Student: The target is a periplasmic protein from Gammaproteobacteria.

Target sequence: MKITIKIMALLCTCYCLNAYSAAQMDISLTLPEITEGQYHRPYVAVWVEDSHAKHQATIALWREEKGFKWLKDIQRWWRKAGRDDKELVDAMTSATRPAGQYRLTWDGLNQNKQALTAGNYTLLVEVVREHGGRSLVKHPFVLNEKFNTTLAATAETGPITITYQ

Starting minibinder: QKLSPKKKRKKRKLAEKRKRLLEEAKKFKNEEDAKEFAKRFEYFLEDYEDDDDFNEEDMDRDIDDFFENFRYYLRERRR

Structure prediction before any mutation:
């Protein structure tokens, strides 16, 4: 049996394992229209933590790029991820959004596009408005176990629908 | 309620910080500023209570960041 055949079989096996690594999570985030007081578009972070509350992946980071609003207002995300990772901040930064409904997708992988260890995780959504409130929404889940749920509105978020397939 | 030694120390530390920072809030001349400070500080403390990955060194840094962030908020407030 030729060595070339064994090498090809090994590479094929590794390739197949990578192809089956993760389910996809779709997140419908609603930013409510708020008419009381002075309205500012919120800063938003959406991310995943493991069972030890360690950051695994940032899905979205919406902030003002010109520096009038600082990332520290997204207190948990900043402490868990952004404070010590400038490359993450630069890679994920996008503009703030007006009130509306937005779709986000998580590929089920960590920030380095690697497979996560099986177990319990938490999806987090943090929404902070200048001159407004803060909402921190958490949804525990088990990696690669399918679900579909709608989380109730909070002070700074509308309903959040999560589909994990 | 039975708490581990680490969680018991965390609870005591947070209670001390809550007490001290509420005293700082009373020093604001502007009542709206004092209310906003207290609100933002309670959000800050609630995040720590709900975090199994507590680190005391990070808390001191985070408190400094909180005060710097609040001073920035006051500067940007126009009316």
């Amino acid at each position: 049996m030729k060595i070339t055949i064994k090498i090809m079989a090994l590479l094929c096996t590794c390739y197949c394992l990578n192809a089956y690594s993760a389910a996809q999570m779709d997140i419908s985030l609603t930013l409510p229209e708020i008419t009381e007081g002075q309205y500012h578009r919120p800063y938003v972070a959406v991310w995943v933590e493991d069972s030890h509350a360690k950051h695994q992946a940032t899905i979205a980071l919406w902030r003002e790029e010109k520096g009038f609003k600082w990332l520290k207002d997204i207190q948990r995300w900043w402490r868990k991820a952004g404070r010590d990772d400038k490359e993450l901040v630069d890679a994920m930064t996008s503009a703030t959004r007006p009130a509306g409904q937005y779709r986000l997708t998580w590929d089920g992988l960590n920030q380095n596009k690697q497979a996560l260890t099986a177990g319990n995780y938490t999806l987090l959504v943090e929404v902070v408005r200048e001159h407004g409130g803060r909402s921190l929404v958490k949804h525990p889940f088990v990696l690669n176990e399918k679900f579909n749920t709608t989380l109730a509105a909070t002070a700074e978020t509308g309903p959040i629908t999560i589909t994990y397939q | 309620q039975k708490l581990s030694p680490k969680k018991k120390r965390k609870k005591r530390k947070l209670a001390e910080k809550r007490k001290r920072l509420l005293e700082e809030a009373k020093k604001f001349k502007n009542e709206e500023d004092a209310k906003e400070f207290a609100k933002r500080f309670e959000y800050f403390l609630e995040d720590y209570e709900d975090d199994d990955d507590f680190n005391e060194e990070d808390m001191d840094r985070d408190i400094d960041d909180f005060f710097e962030n609040f001073r920035y908020y006051l500067r940007e407030r126009r009316r």

Tutor: Every structure and every effect on binding here is a computer prediction, not a measurement.

Student: Is R61E/N69W predicted to be a gain-of-affinity mutant?

Tutor: No, predicted affinity is about unchanged. Binder R61 had a salt bridge to target D84, though it lay against the like-charged R83; E61 makes no lasting contact. Binder W69 still packs on target K72, but trades the hydrogen bond to D73 for one to the K69 backbone. Gains and losses may cancel, and the starting design remains the parent sequence.

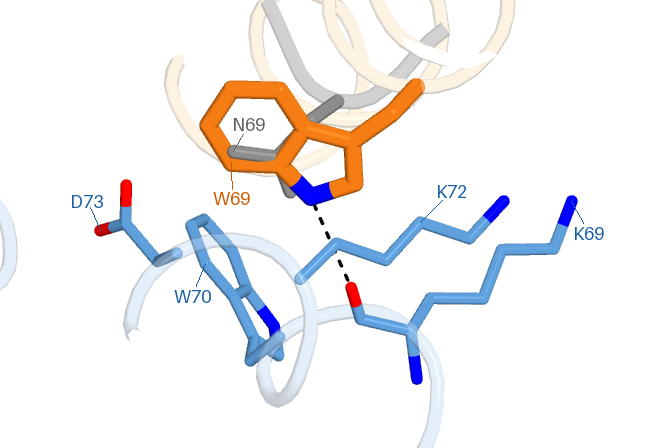
N69W beside target K69, W70, K72 and D73, with the old side chain gray, the new one orange and target residues blue. Only one of the repeated predictions is pictured each time, with dashes for its possible hydrogen bonds; the text counts only contacts that most of the models share.

Student: Which direction does modelled affinity move with Y43F/Y72R?

Tutor: It stays roughly put. Binder Y43 rested on target R134, which F43 only grazes. Binder R72 keeps the tyrosine's contact with target W70 and adds a salt bridge to D73, perhaps compensating. Neither substitution is kept.

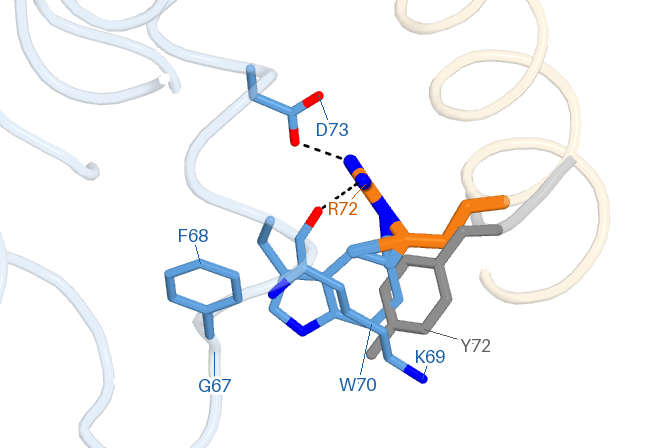
Y72R with target K69, W70 and D73.

Student: Is predicted binding lower or higher after F44E/Y48F/R61D/Y72F?

Tutor: Much lower in the model, with no reliable bound arrangement. In the parent sequence, these binder positions touch target Q75, R79, R83/D84 and K69/W70, respectively. Turning the hydrophobic F44 into an acid may be costly, but no single substitution can be blamed.

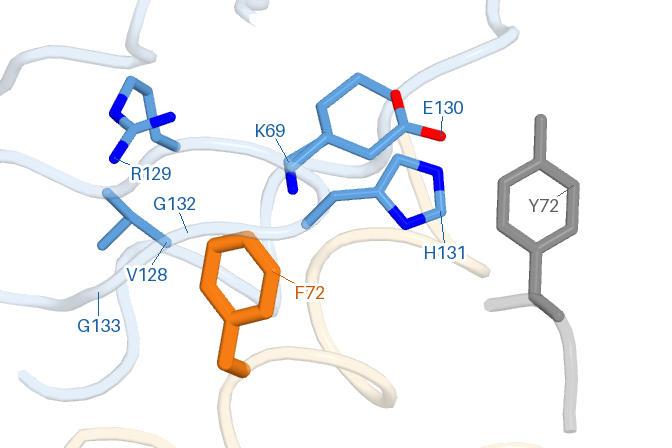
Y72F laid onto the parent's pose, near target K69, E130 and H131.

Student: Does D47H/D62N/D65S/E76L make this a weaker binder in the prediction?

Tutor: Yes, far weaker, and the model cannot place it with confidence. Binder D47 formed a salt bridge with target R134, and binder D62 with R79 and R83, while the other two acids contributed little direct contact. Removing so much negative charge probably suits this arginine-rich surface poorly.

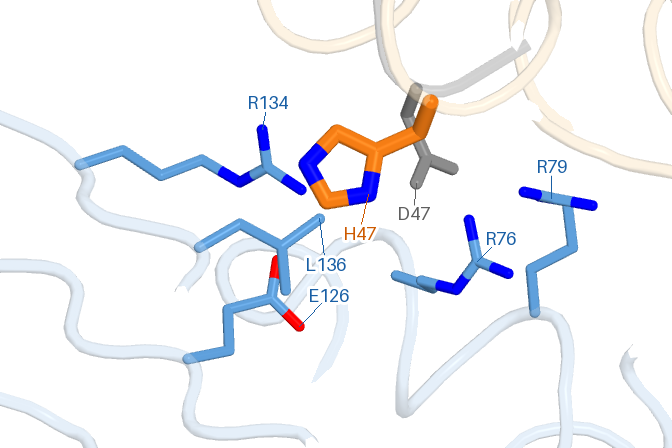
D47H laid onto the parent's pose, near target R76, R79 and R134.

Student: Is N30D/Y48L/Y72N/E76D expected to gain affinity?

Tutor: Yes, predicted affinity improves. Binder E76 had no stable contact, whereas the shorter D76 forms a salt bridge with target K69 and packs on W70. Binder L48 and N72 preserve the tyrosines' contacts with target R79 and W70, and position 30 stays off the interface. The new charge pair may help, though its effect is not isolated. All four substitutions enter the parent sequence.

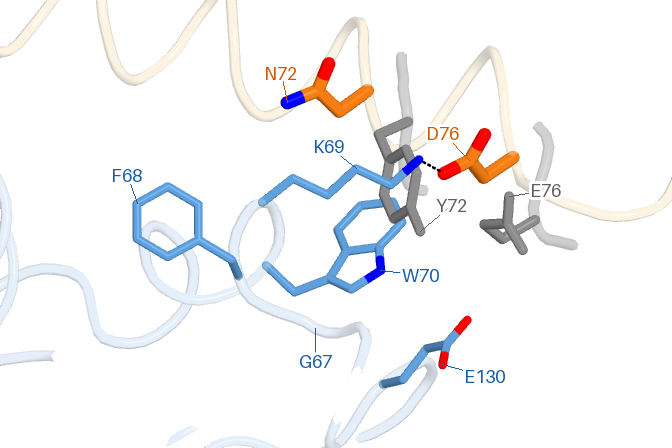
Y72N and E76D with target K69, W70 and E130.

Student: Which way does computed affinity go with D53N?

Tutor: Essentially nowhere. The binder's loop aspartate paired with target K54 and K80; the neutral asparagine instead lies against target H52 and hydrogen-bonds to its backbone. The charge therefore seems dispensable when another polar contact replaces it. The parent sequence keeps D53.

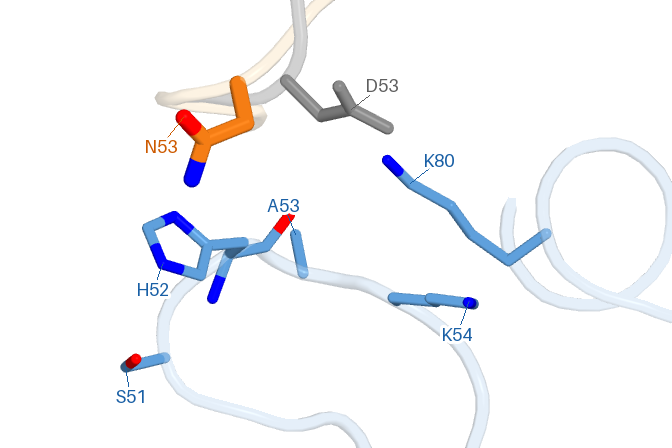
D53N with target H52, K54 and K80.

Student: Is modelled binding lower or higher after N69S?

Tutor: Higher, so S69 joins the parent sequence. Like the asparagine, this helix 3 serine packs on target K72 and hydrogen-bonds to D73, so its own contacts don't explain the gain. Elsewhere, binder R40 meets target R134 and binder Y43 meets Q75, while some salt bridges lapse. A smaller side chain may let the helices settle differently.

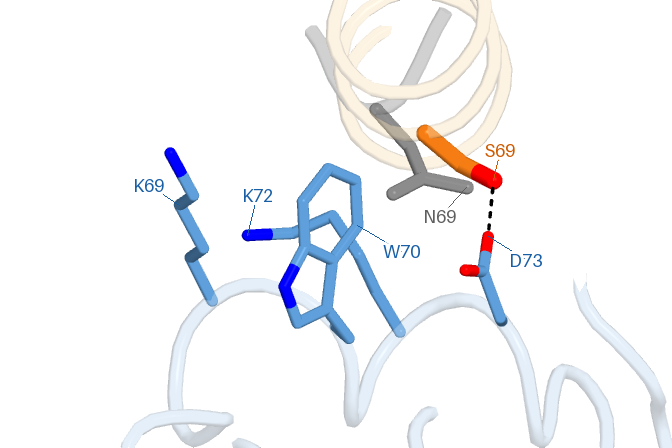
N69S with target K69, W70, K72 and D73.

Student: Is D52E/D58E/N72H/Y73K predicted to weaken binding?

Tutor: Yes, the modelled binding is weaker, despite new salt bridges from binder E58 to target R83 and binder K73 to target D73. Binder H72 loses the asparagine's contact with target W70 and its hydrogen bond to the K69 backbone. Binder Y73's contact with target H131 goes too, as does binder R40's bridge to D73, and E52 makes no lasting contact. These losses may outweigh the new pairs, and the mutant is dropped.

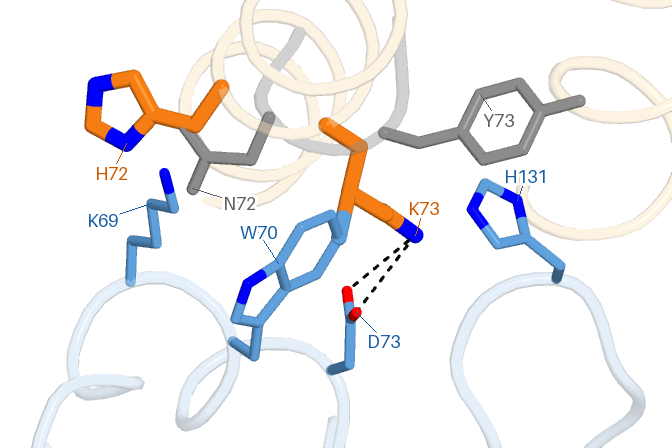
Y73K and N72H with target K69, W70, D73 and H131.

Student: Is S69W a gain-of-affinity substitution in the model?

Tutor: No, it sharply reduces predicted affinity. The tryptophan packs against target K72 and D73 but lacks the serine's hydrogen bond, and the contacts that binder R40 and Y43 gained with N69S disappear. Bulk probably disturbs that fit. W69 was tolerated earlier, but alongside R61E, in a different parent sequence, and with a hydrogen bond to the target backbone.

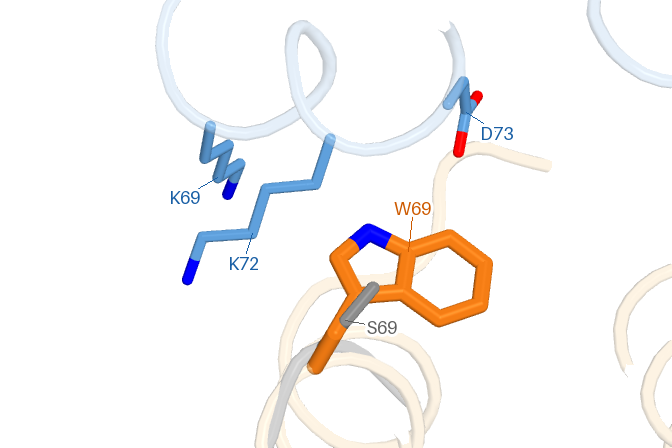
S69W near target K69, K72 and D73, with the old binder laid onto the new pose.

Student: Which direction does predicted affinity move with Y43P/D76Y?

Tutor: Upward, and both enter the parent sequence. Binder Y43 packed on target Q75, R134 and L136 and hydrogen-bonded to E126; proline merely brushes R134. However, binder D47, a turn along helix 2, gains a salt bridge to target K138. In helix 3, binder D76 had come close to the like-charged target E130, whereas Y76 removes that charge and lies against K69 and W70. Either change could contribute.

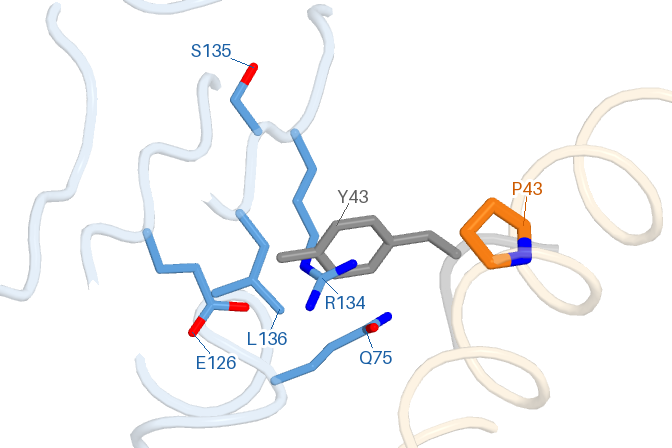
Y43P with target Q75, E126, R134 and L136.

Student: Is computed binding lower or higher after S4T/P43Y?

Tutor: Lower. Binder position 4 has no stable target contact with either residue. The restored Y43 packs on target R134 and hydrogen-bonds to its backbone, yet binder D47 loses its bridge to target K138. That suggests the tyrosine's own contacts come at a cost elsewhere.

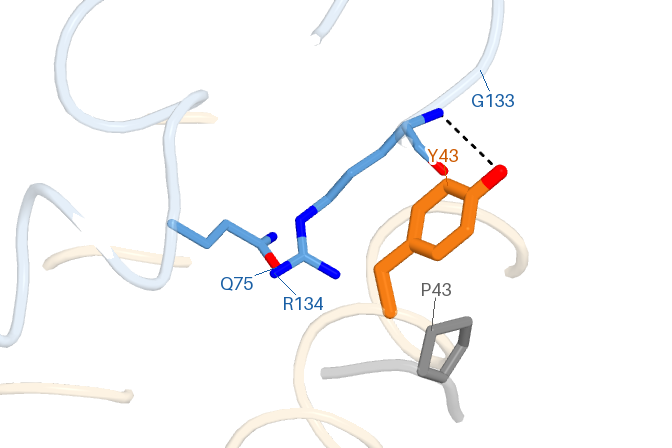
P43Y with target Q75, G133 and R134.

Student: Does P43Y/R78H give a weaker binder in the model?

Tutor: Yes, weaker. Binder position 78 stays off the interface, and Y43 again rests on target R134. The bridge from binder D47 to target K138 is lost again, along with binder S69's packing on target K72 and binder Y76's on K69. Position 43 is the likelier cause, and proline stays.

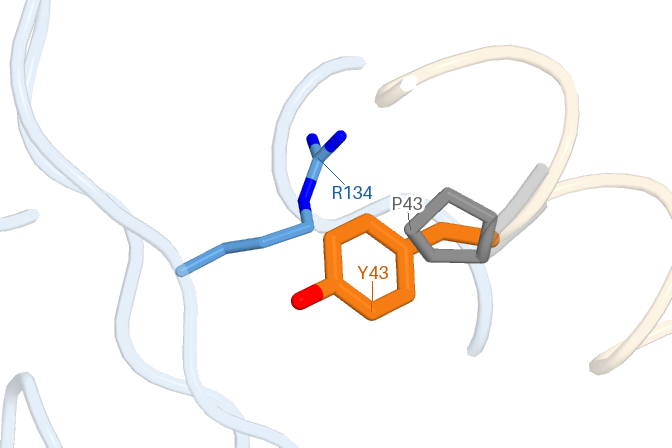
P43Y with target R134.

Student: Is F44S/L48Y/Y76M/R77H predicted to gain affinity?

Tutor: No, predicted affinity drops steeply. Binder S44 replaces the phenylalanine's packing on target Q75 with a hydrogen bond, and binder M76 keeps target W70 but loses K69. Binder Y48 still meets target R79, and H77 gains a hydrogen bond to target H131. Losing the aromatic rings at 44 and 76 may be the problem, although the substitutions cannot be separated.

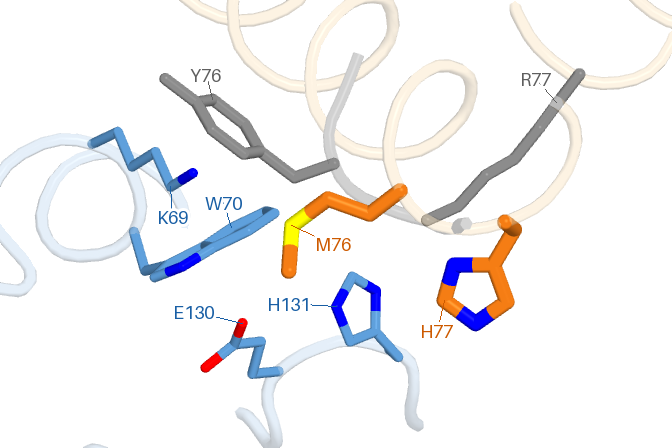
Y76M and R77H with target K69, W70 and H131.

Student: Which way does modelled affinity move with A38E?

Tutor: It stays about where it was. Neither alanine nor glutamate at this helix 2 position makes a lasting target contact, so the added charge apparently finds no partner. The parent sequence keeps A38.

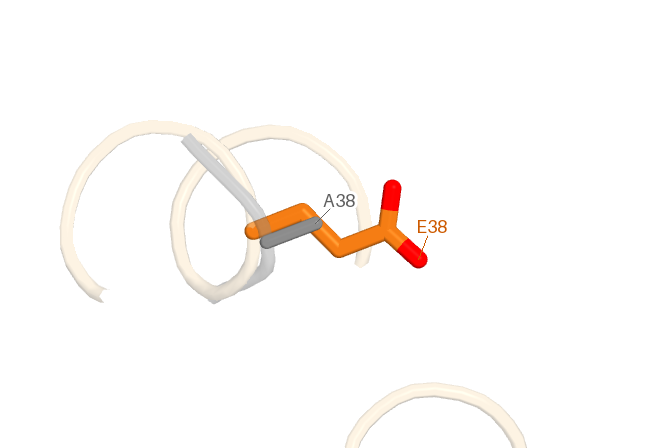
A38E, with no target residue close enough to be drawn.

Student: Is predicted binding lower or higher after P43Y/D62S?

Tutor: Lower in the model. Binder D62 packed on target R79 and formed a salt bridge with R83; serine offers only a hydrogen bond to R83. Binder Y43 lies against target G133 and R134, and binder D47 once more loses target K138. Since the other P43Y mutants also fell back, the cost of D62S itself is unclear.

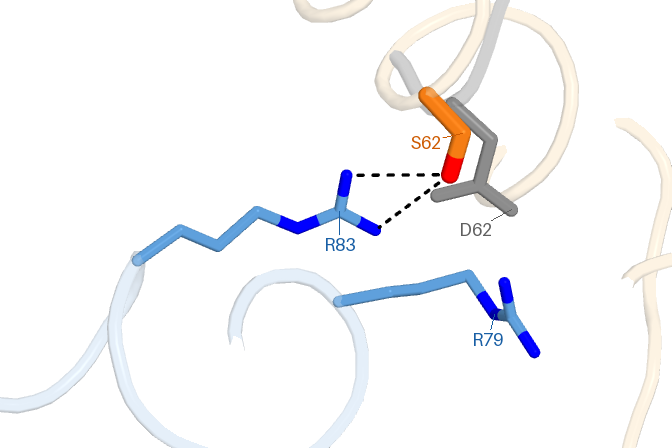
D62S with target R79 and R83.

Student: Is D47I/R61H/D65L/S69K expected to weaken binding?

Tutor: Yes, greatly, and no trustworthy complex is predicted. In the parent sequence, binder D47 pairs with target R76, R79 and K138, while binder D65 pairs with R83 and hydrogen-bonds to W78. Hydrophobic side chains can do neither job. Binder R61's bridge to target D84 is also given up, and S69K puts a long positive side chain beside target K72. Any of these could hurt.

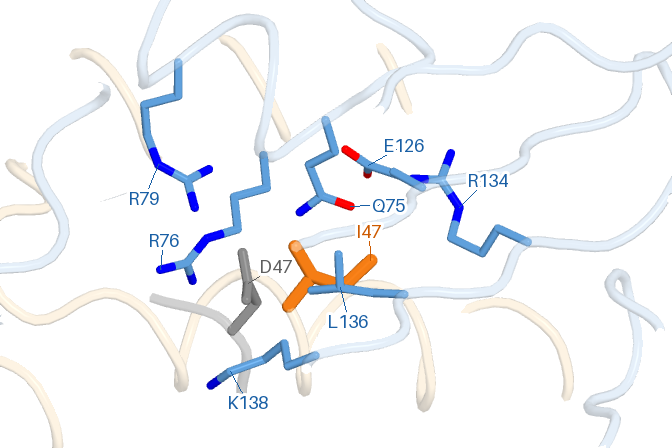
D47I laid onto the parent's pose, near target R76, R79 and K138.

Student: Is D47S/D52N/F66L/E68R a gain-of-affinity mutant in the prediction?

Tutor: No, computed affinity falls a long way, and the binding mode is uncertain. Binder D52 and F66 only skimmed the target, but D47S removes the acid among target R76, R79 and K138, and E68R puts a positive charge where the binder meets target K72. Poorer charge matching is a plausible cause.

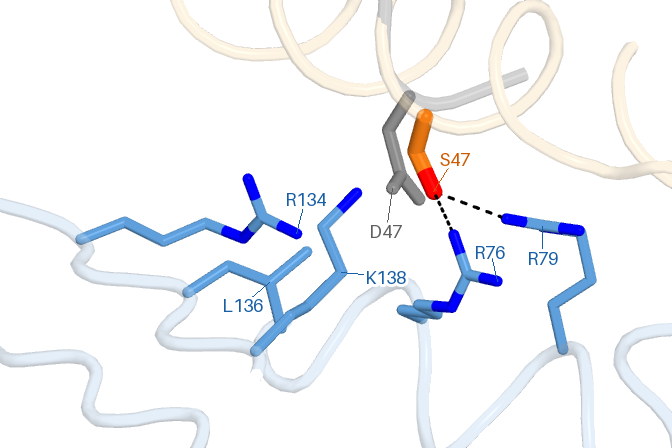
D47S laid onto the parent's pose, near target R76, R79 and K138.

Student: Which design is best overall?

Tutor: The one carrying N30D/Y43P/Y48L/N69S/Y72N/E76Y. It is predicted to bind far better than the starting design, with a confidently modelled interface.

Final sequence: QKLSPKKKRKKRKLAEKRKRLLEEAKKFKDEEDAKEFAKRFEPFLEDLEDDDDFNEEDMDRDIDDFFESFRNYLRYRRR

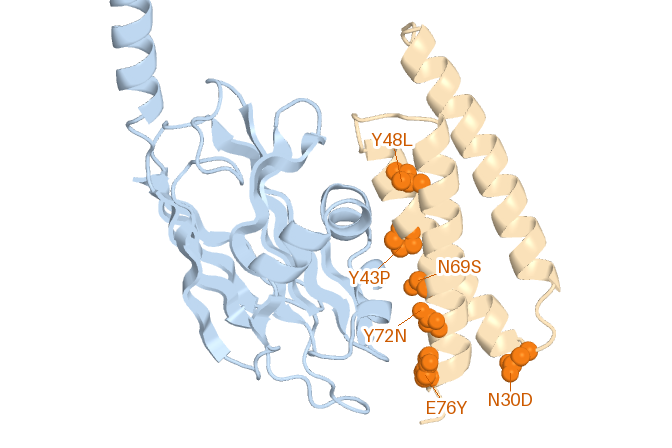
The final complex, with the target pale blue, the binder pale orange and side chains that differ from the start as orange spheres.

Student: What does this target want from a binder?

Tutor: The predictions favor acids facing its arginines and lysines: binder D47 against target R76, R79 and K138, binder D51 against R79 and K80, and binder D62 and D65 against R83. Every mutant replacing D47 fares far worse, though always with other substitutions. The charge on binder D53 appears optional.

Around these, the favored design packs binder F44 on target Q75, L48 on R79, E68 on K72, N72 on W70, and Y76 on K69 and W70, while binder R61 pairs with target D84. The best-isolated preference is a small hydrogen-bonding serine at binder position 69, facing target K72 and D73. Proline at binder position 43 is favored over tyrosine, possibly because it lets D47 reach target K138.

The predictions argue against stripping several interface acids, putting bulk in place of S69, or trading away F44 and Y76 together. They also caution against judging a substitution by its new contacts alone, since those can come at the expense of others.